Designing a helical minibinder against a response regulator

The target is a response regulator, or one domain of it, from the protein family that relays signals in two-component systems.

Target sequence: MVAPDILYIEDNDDFINVVERAIVQIDNKTILKSIDDGNQALQTLNKLAESKTIPKLILLDLNLPGLSGLDILKRVKETQPLRYVPVVIFSTSDNPADVRTSLEFGANAYVTKPLGYLNLVKCLSSIHEFWLNTTSTYSA

Starting binder, 75 residues: SEFEEMIERVREARERTEDEVARNIYELAERYFERLEARREDADDEERAEIDAAFERAARNARPFLERHERAERQ

Co-folded model of the target and the binder:
Amino acid sequence: MVAPDILYIEDNDDFINVVERAIVQIDNKTILKSIDDGNQALQTLNKLAESKTIPKLILLDLNLPGLSGLDILKRVKETQPLRYVPVVIFSTSDNPADVRTSLEFGANAYVTKPLGYLNLVKCLSSIHEFWLNTTSTYSA
Amino acid sequence: SEFEEMIERVREARERTEDEVARNIYELAERYFERLEARREDADDEERAEIDAAFERAARNARPFLERHERAERQ
């Protein structure tokens, strides 16, 4: 199993499509895997942990049907070798309680989804540049 | 410590920058490094090694970003 660079956990197909488009625009070599079901996300995380193939970033929406994004966050932070993978909450909510709870559960950051595609690209570009380093990090 | 040095550098960059994109990344980085440092204080040897590895990965990405943006702001 090959780990993606970004594992995006989001149930809304419109957001999935827009984020996939934005990541391709930012860097078409970045591998994004989107998962739209919380239970499938847990299965994927377990497989990545078992194979020791670690994504560089997990982008996680809190508003998932059924299994909450907070449950997924807890699982990531409890699971070797995943627990130090950066988790960025990417949510439509700016509710202070959601922000506080996410940070208490170990999220590395909380980012409110911006309005408009250009702002989305700017936001994802800053996240990508810092966490994914698009300059060659492979041994030359 | 390397954590304190990185946190201070990122904080100063966040406070100085007029670039909204850079400010967003500095805020994220500051919180991340602060969390690693705080968890490291109570960690056993195995967890400290994991935290140090996470720090090295993030710092390797952050240093070129900081250098590029700090230089641009001086010009």
């Amino acid at each position: 199993m090959v780990a993606p660079d970004i594992l995006y956990i989001e149930d809304n197909d419109d957001f999935i499509n827009v984020v996939e488009r934005a990541i391709v625009q930012i860097d078409n070599k970045t591998i994004l895997k989107s998962i739209d079901d919380g239970n499938q996300a847990l299965q994927t995380l377990n497989k990545l942990a078992e194979s020791k193939t670690i994504p560089k970033l997990i982008l996680l929406d809190l508003n998932l049907p059924g299994l909450s994004g907070l449950d997924i966050l807890k699982r990531v932070k409890e699971t070797q070798p995943l627990r130090y993978v950066p988790v960025v909450i990417f949510s439509t909510s700016d509710n202070p309680a959601d922000v506080r709870t996410s940070l208490e559960f170990g999220a590395n950051a909380y980012v409110t989804k911006p309005l408009g595609y250009l702002n989305l690209v700017k936001c994802l570009s800053s996240i990508h540049e810092f966490w994914l380093n698009t300059t060659s990090t492979y041994s030359a | 410590s390397e954590f304190e040095e990185m946190i201070e550098r990122v904080r100063e960059a966040r406070e100085r920058t007029e670039d909204e994109v850079a400010r967003n990344i500095y805020e994220l980085a500051e919180r991340y490094f602060e969390r690693l440092e705080a968890r490291r204080e109570d960690a056993d040897d195995e967890e400290r090694a994991e935290i140090d590895a996470a720090f090295e990965r993030a710092a390797r990405n952050a240093r070129p970003f900081l250098e590029r943006h700090e230089r641009a702001e001086r010009q």

The site on the target runs from R83 and Y84, across P86 and the strand residues V88, A109 and V111, to a helix carrying S126, I127, E129, F130 and W131. The binder meets it with its second and third helices. All structures and changes in binding described here are computed, and none has been checked by measurement. Each mutant is built from and compared with the baseline, the best design so far.

1. The first mutant carries F33E in helix 2 and A54M in helix 3. Binder F33 grazes target F130, and A54 rests on target Y84. Applied to the baseline, the pair is predicted to disfavor binding and is dropped. No reliable complex emerges, so the cause is uncertain; a partly buried glutamate or a crowded methionine could be responsible.

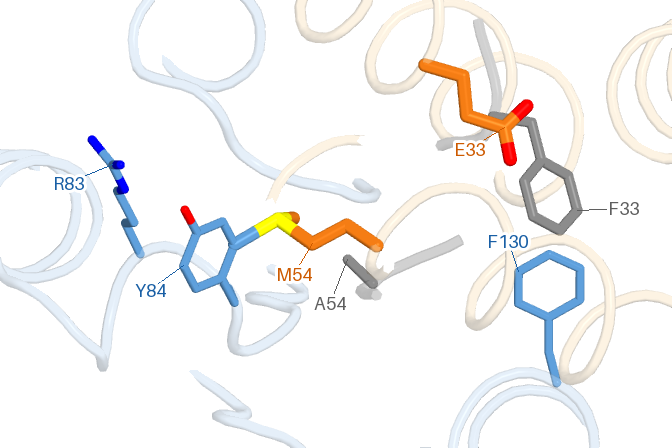
F33E and A54M near target R83, Y84 and F130, with old side chains gray, new ones orange and target residues blue. Throughout, dashed lines are the polar contacts of just the one model drawn; only those that persist from model to model count as bonds in the text.

2. Next come A29G and N61S. Binder A29 lies against target F130, while N61 hydrogen-bonds to the target's W131 backbone and touches N133. What the pair does in the model is boost binding, and it enters the baseline. G29 only brushes target F130 and W131, while S61 bonds to the target backbone at E129, F130, L132 and N133. Smaller side chains may allow a closer approach, though neither replacement is tested alone.

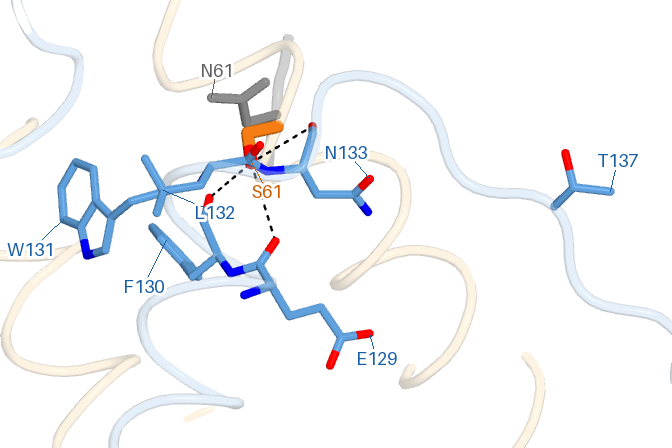
N61S beside the target stretch from E129 to N133.

3. This mutant combines Y32H, R35I, E47M and R60L. Binder Y32 bonds to the target's Y84 backbone and lies against P86, N108 and W131. R35 bonds to the target's L103 backbone, E47 bonds to target Y84, and R60 grazes target N133. The predicted interaction suffers greatly, and the baseline stays. The variant cannot be placed reliably; losing the well-connected Y32 is one plausible cause.

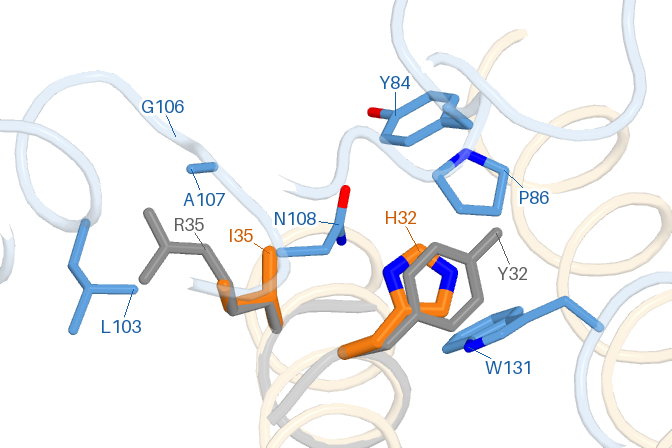
Y32H and R35I, overlaid on the earlier design's pose, near target Y84, P86, L103 and W131.

4. Consider S61N with F65Y. Binder S61 bonds to the target backbone around F130, and F65 covers target E129 and F130. In the prediction the pair appears detrimental to binding, so it is set aside. Without a dependable bound structure, the contacts cannot say which replacement matters.

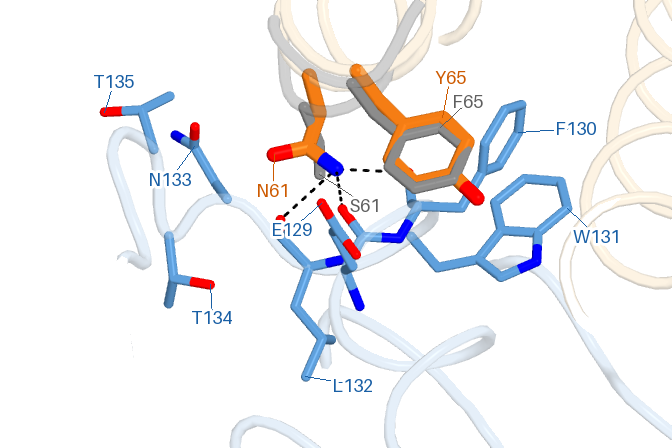
S61N and F65Y alongside target residues E129 to T135.

5. Here the replacements are V21A, E50K, R60G and F65M. Binder V21 touches target C123, E50 forms a salt bridge with target R83, R60 skims target N133, and F65 meets target E129 and F130. Think of this set as a predicted downgrade; it is not kept. The bound arrangement is uncertain, but a lost aromatic ring or a helix-loosening glycine could contribute.

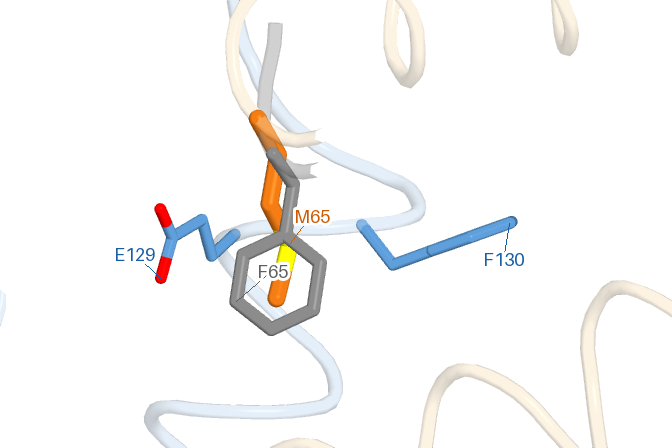
F65M next to target E129 and F130.

6. L28M and R35E both alter helix 2. Binder L28 sits on target A109, while R35 bonds to the target's L103 backbone and touches G106. Applied to the baseline, they favor predicted binding and are carried forward. M28 reaches target V88 and W131 as well as A109, whereas E35 only grazes target N108. Flexible methionine may fill this hydrophobic patch better, though the charge reversal could also help.

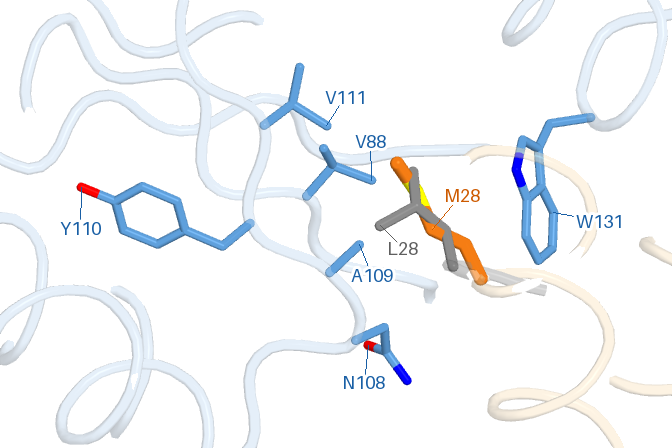
L28M among target V88, A109, V111 and W131.

7. A58Y replaces a binder alanine resting on target W131. What it does, basically, is leave computed binding as it was, so A58 stays. The tyrosine bonds to the target's K56 backbone and touches K56, P86 and W131. There is evidently room for a ring, but the contacts do not explain why it brings no gain.

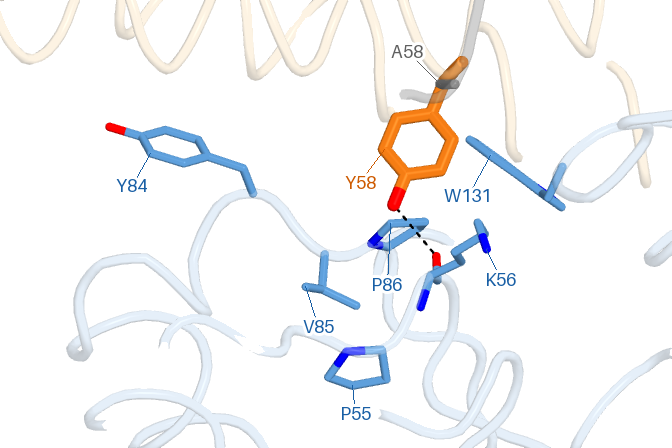
A58Y near target K56, P86 and W131.

8. R39W replaces a binder arginine lying against target Y84. The modelled interaction is essentially unaffected, and the baseline stands. W39 covers target R83 and Y84, but binder E47 loses its hold on Y84, so gains and losses may cancel.

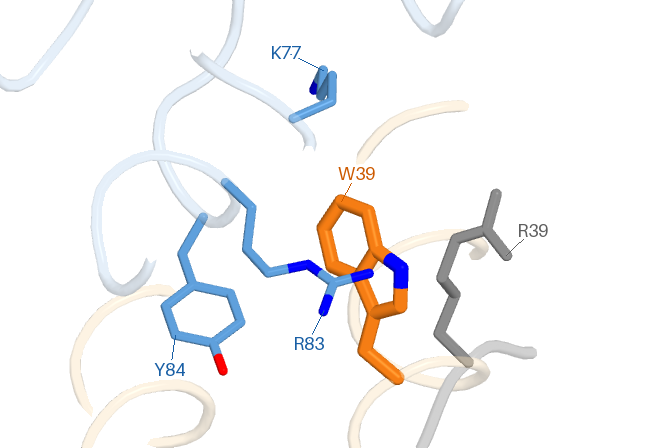
R39W beside target K77, R83 and Y84.

9. Now take Y32F, E47Q, R57E and P64A. Binder Y32 and E47 both hydrogen-bond to target Y84, R57 touches target I54, and P64 grazes target N133. The set appears highly detrimental to predicted binding and is discarded. F32 still lies against target P86 and W131, and E57 pairs with target K56, but neither F32 nor Q47 bonds to Y84. Since the E47 bond vanishes at no net cost in mutant 8, the missing tyrosine hydroxyl is a reasonable, unproven suspect.

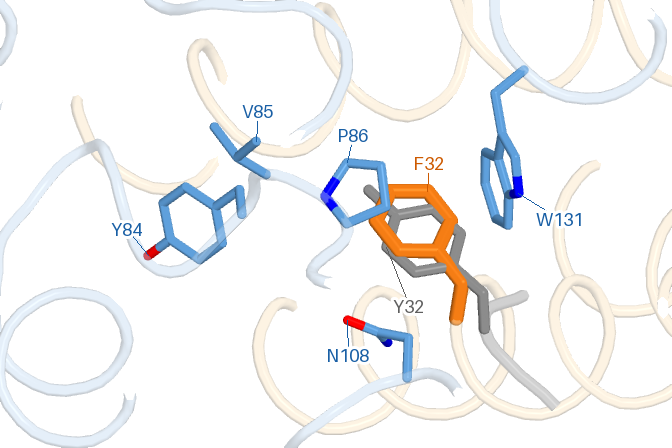
Y32F among target Y84, P86, N108 and W131.

10. R57L and P64Y change the binder residues that touch target I54 and skim target N133, respectively. Think of them as a downgrade to modelled binding; the baseline is unchanged. L57 meets target K56 and Y64 meets target N133, while binder Y26 leaves target F130. These shifts offer no clear explanation.

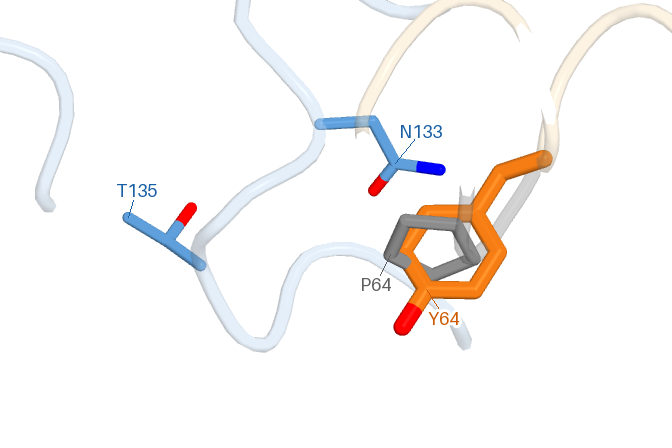
P64Y near target N133 and T135.

11. This mutant pairs L36Y with R68G. Binder L36 rests on target Y84, and R68 forms a salt bridge with target E129. Applied to the baseline, the pair strongly disfavors predicted binding and is dropped. Y36 bonds to the target backbone at R83 and Y84, but G68 makes no lasting contact. The lost salt bridge, a less stable helix or the bulk of Y36 might outweigh the new bonds.

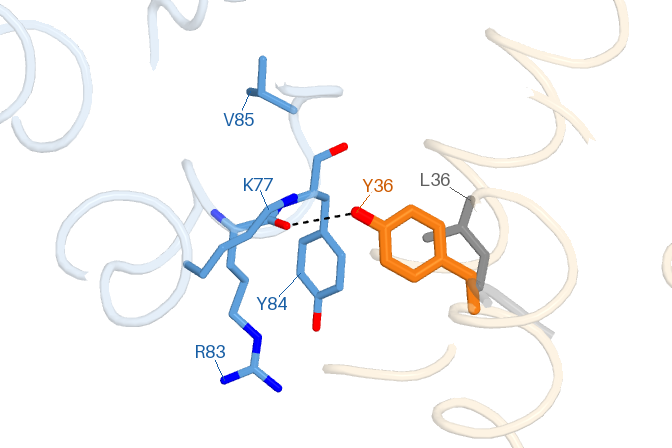
L36Y beside target K77, R83, Y84 and V85.

12. Next are N24M, I25V, R39W and S61N. Binder N24 has no lasting partner, I25 touches target S126, I127 and F130, R39 lies on target Y84, and S61 bonds to the target backbone from F130 to N133. What this set does is boost predicted binding, and it becomes the baseline. M24 now reaches target V111 and I127, V25 keeps the same partners, W39 adds target R83, and N61 retains the bond to target W131. R39W is neutral alone and S61N belongs to an unfavorable pair earlier, so the new hydrophobic contact at 24 is a plausible contributor, although it is not isolated.

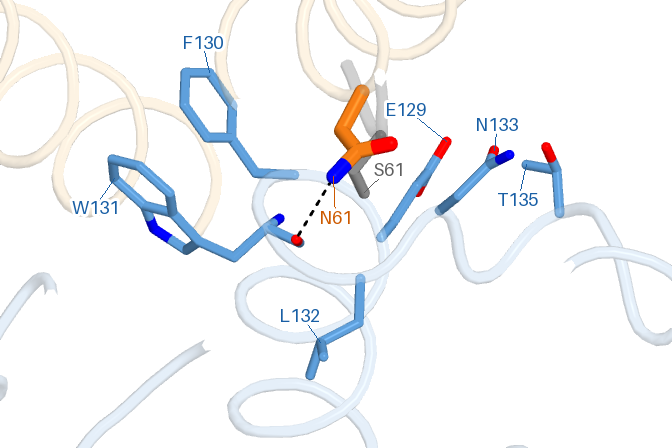
S61N near target F130, W131, L132 and N133.

13. E35D and E50A shorten binder glutamates. E35 forms a salt bridge with target K77 and a hydrogen bond with target N108, while E50 bonds to target Y84. The computed interaction is about the same, and both glutamates stay. D35 merely brushes target G106 and N108, and A50 still touches Y84. The lost polar bonds may be worth little because water competes for them.

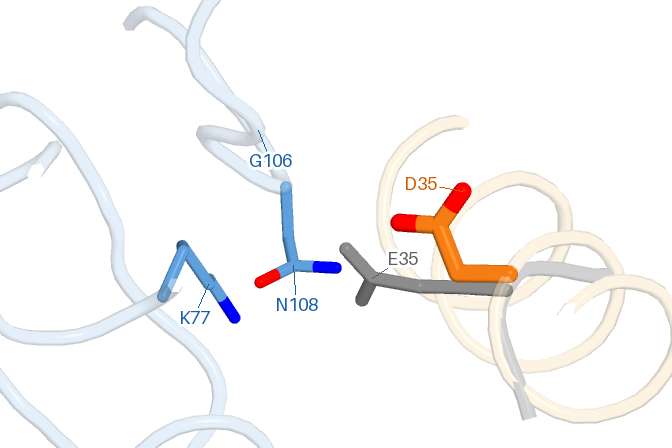
E35D near target K77, G106 and N108.

14. H69I replaces a binder histidine that scarcely reaches target E129. It appears inconsequential for predicted binding and is not adopted. I69 makes no lasting contact, which suggests a position outside the working interface. Elsewhere, binder R68 loses its salt bridge, while binder V10 and Y26 meet target F130.

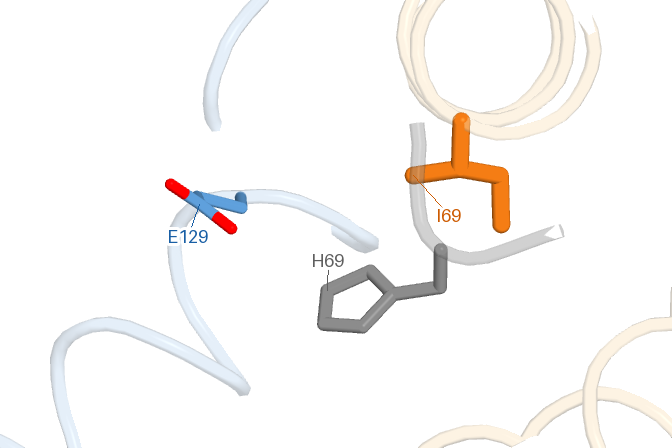
H69I near target E129.

15. This mutant carries E35Q, E50K, A58Y and F65Y. Binder E35 engages target K77 and N108, E50 bonds to target Y84, A58 skims target F130 and W131, and F65 covers target S126, E129 and F130. Think of the set as neutral in the model; the baseline remains. Q35 hydrogen-bonds to the same partners and the target's G106 backbone, K50 still touches Y84, Y58 bonds to the target's K56 backbone, and Y65 keeps the phenylalanine's contacts. These positions seem tolerant, though opposing effects could be hidden.

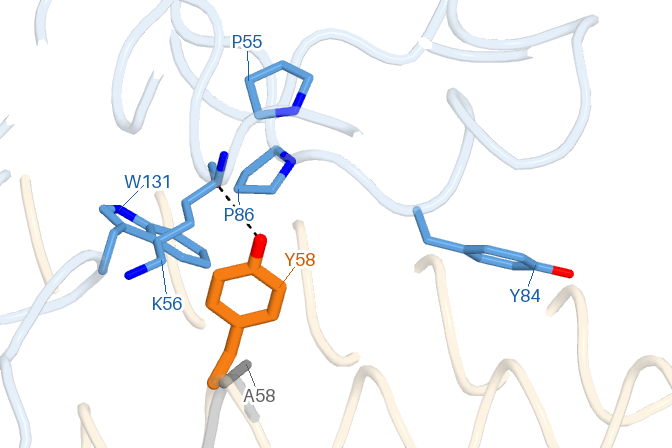
A58Y with target K56, Y84, P86 and W131.

16. Consider R31V with E50L. Binder R31 lies along target L103 and N108, and E50 bonds to target Y84. The predicted interaction suffers badly, and the pair is dropped. V31 hardly reaches target A107 and N108, while L50 stays against Y84. Position 50 accepts alanine and lysine in mutants 13 and 15, so the likelier cause is valine at 31, which is short and a poorer helix former.

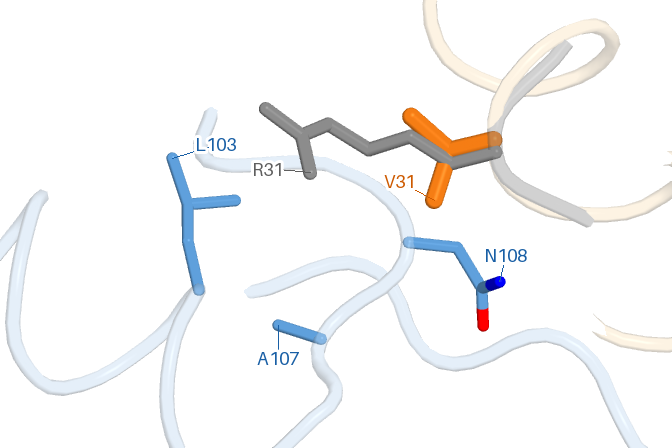
R31V beside target L103, A107 and N108.

17. V21N replaces a binder valine resting on target K122. It appears beneficial to predicted binding and joins the baseline. N21 only brushes target K122, C123 and S126, while binder N61 gains a bond to the target's T134 backbone. A small polar residue may suit this edge and let the binder settle differently, but the local contacts do not explain the gain.

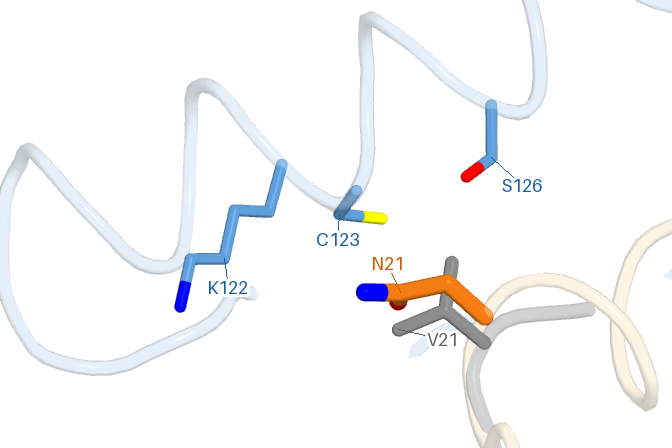
V21N near target K122, C123 and S126.

18. This mutant combines N21M, Y32E, W39F and F65M. Binder N21 skims target K122, C123 and S126, and Y32 sits among target Y84, P86, N108 and W131. W39 covers target R83 and Y84, and F65 covers target E129 and F130. Think of the set as a large predicted downgrade; it is not kept. No trustworthy complex results. A charge in the largely hydrophobic seat of Y32 is a likely cause, but the other replacements may share the blame.

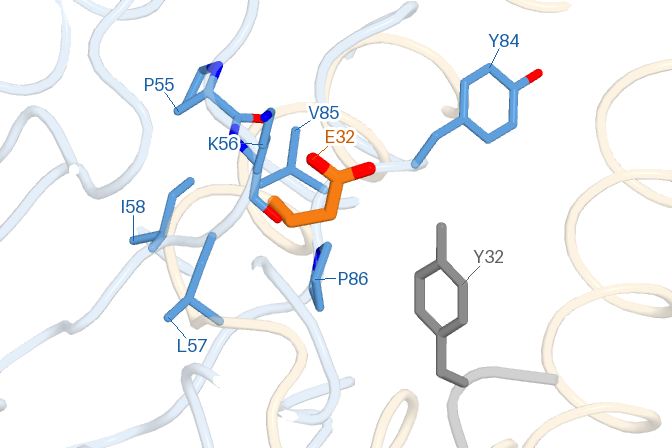
Y32E, overlaid on the earlier design's pose, near target K56, L57, Y84 and P86.

The best design overall is mutant 17, predicted to bind far better than the start and with a confidently modelled interface. It carries V21N, N24M, I25V, L28M, A29G, R35E and R39W, with position 61 back at asparagine.

Final binder: SEFEEMIERVREARERTEDENARMVYEMGERYFEELEAWREDADDEERAEIDAAFERAARNARPFLERHERAERQ

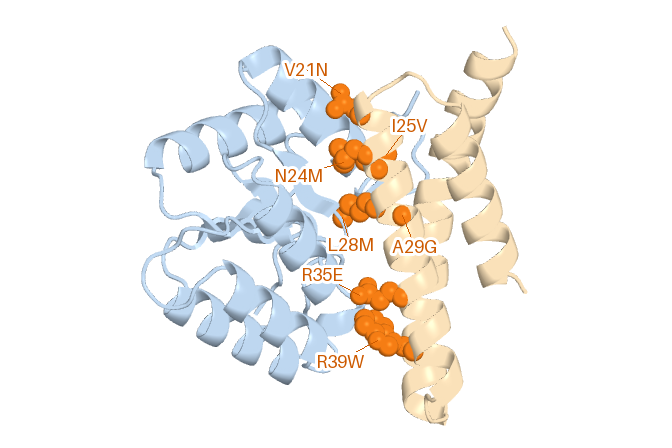
The whole final complex, with the target pale blue, the binder pale orange and side chains that differ from the start as orange spheres.

The predictions favor a binder that covers the target's hydrophobic strands and neighboring helix. Binder M24 and M28 reach target V88, A109, V111, I127 and W131, while V25, A62 and an aromatic residue at 65 surround target F130. Tyrosine is favored at binder position 32, with its ring against target P86 and W131 and a hydrogen bond to the Y84 backbone. Every mutant that replaces it fares far worse, although each carries other replacements too.

Around this core, the predictions favor asparagine at binder position 21, a long side chain such as arginine at 31, serine or asparagine at 61 to bond with the target backbone, and arginine at 68 opposite target E129. Binder positions 35, 39, 50, 58 and 69 accept some variety. The changes to avoid, judging from combined mutants, are replacing Y32, shortening R31, putting methionine at 65, and pairing F33E with A54M, R57L with P64Y, or L36Y with R68G.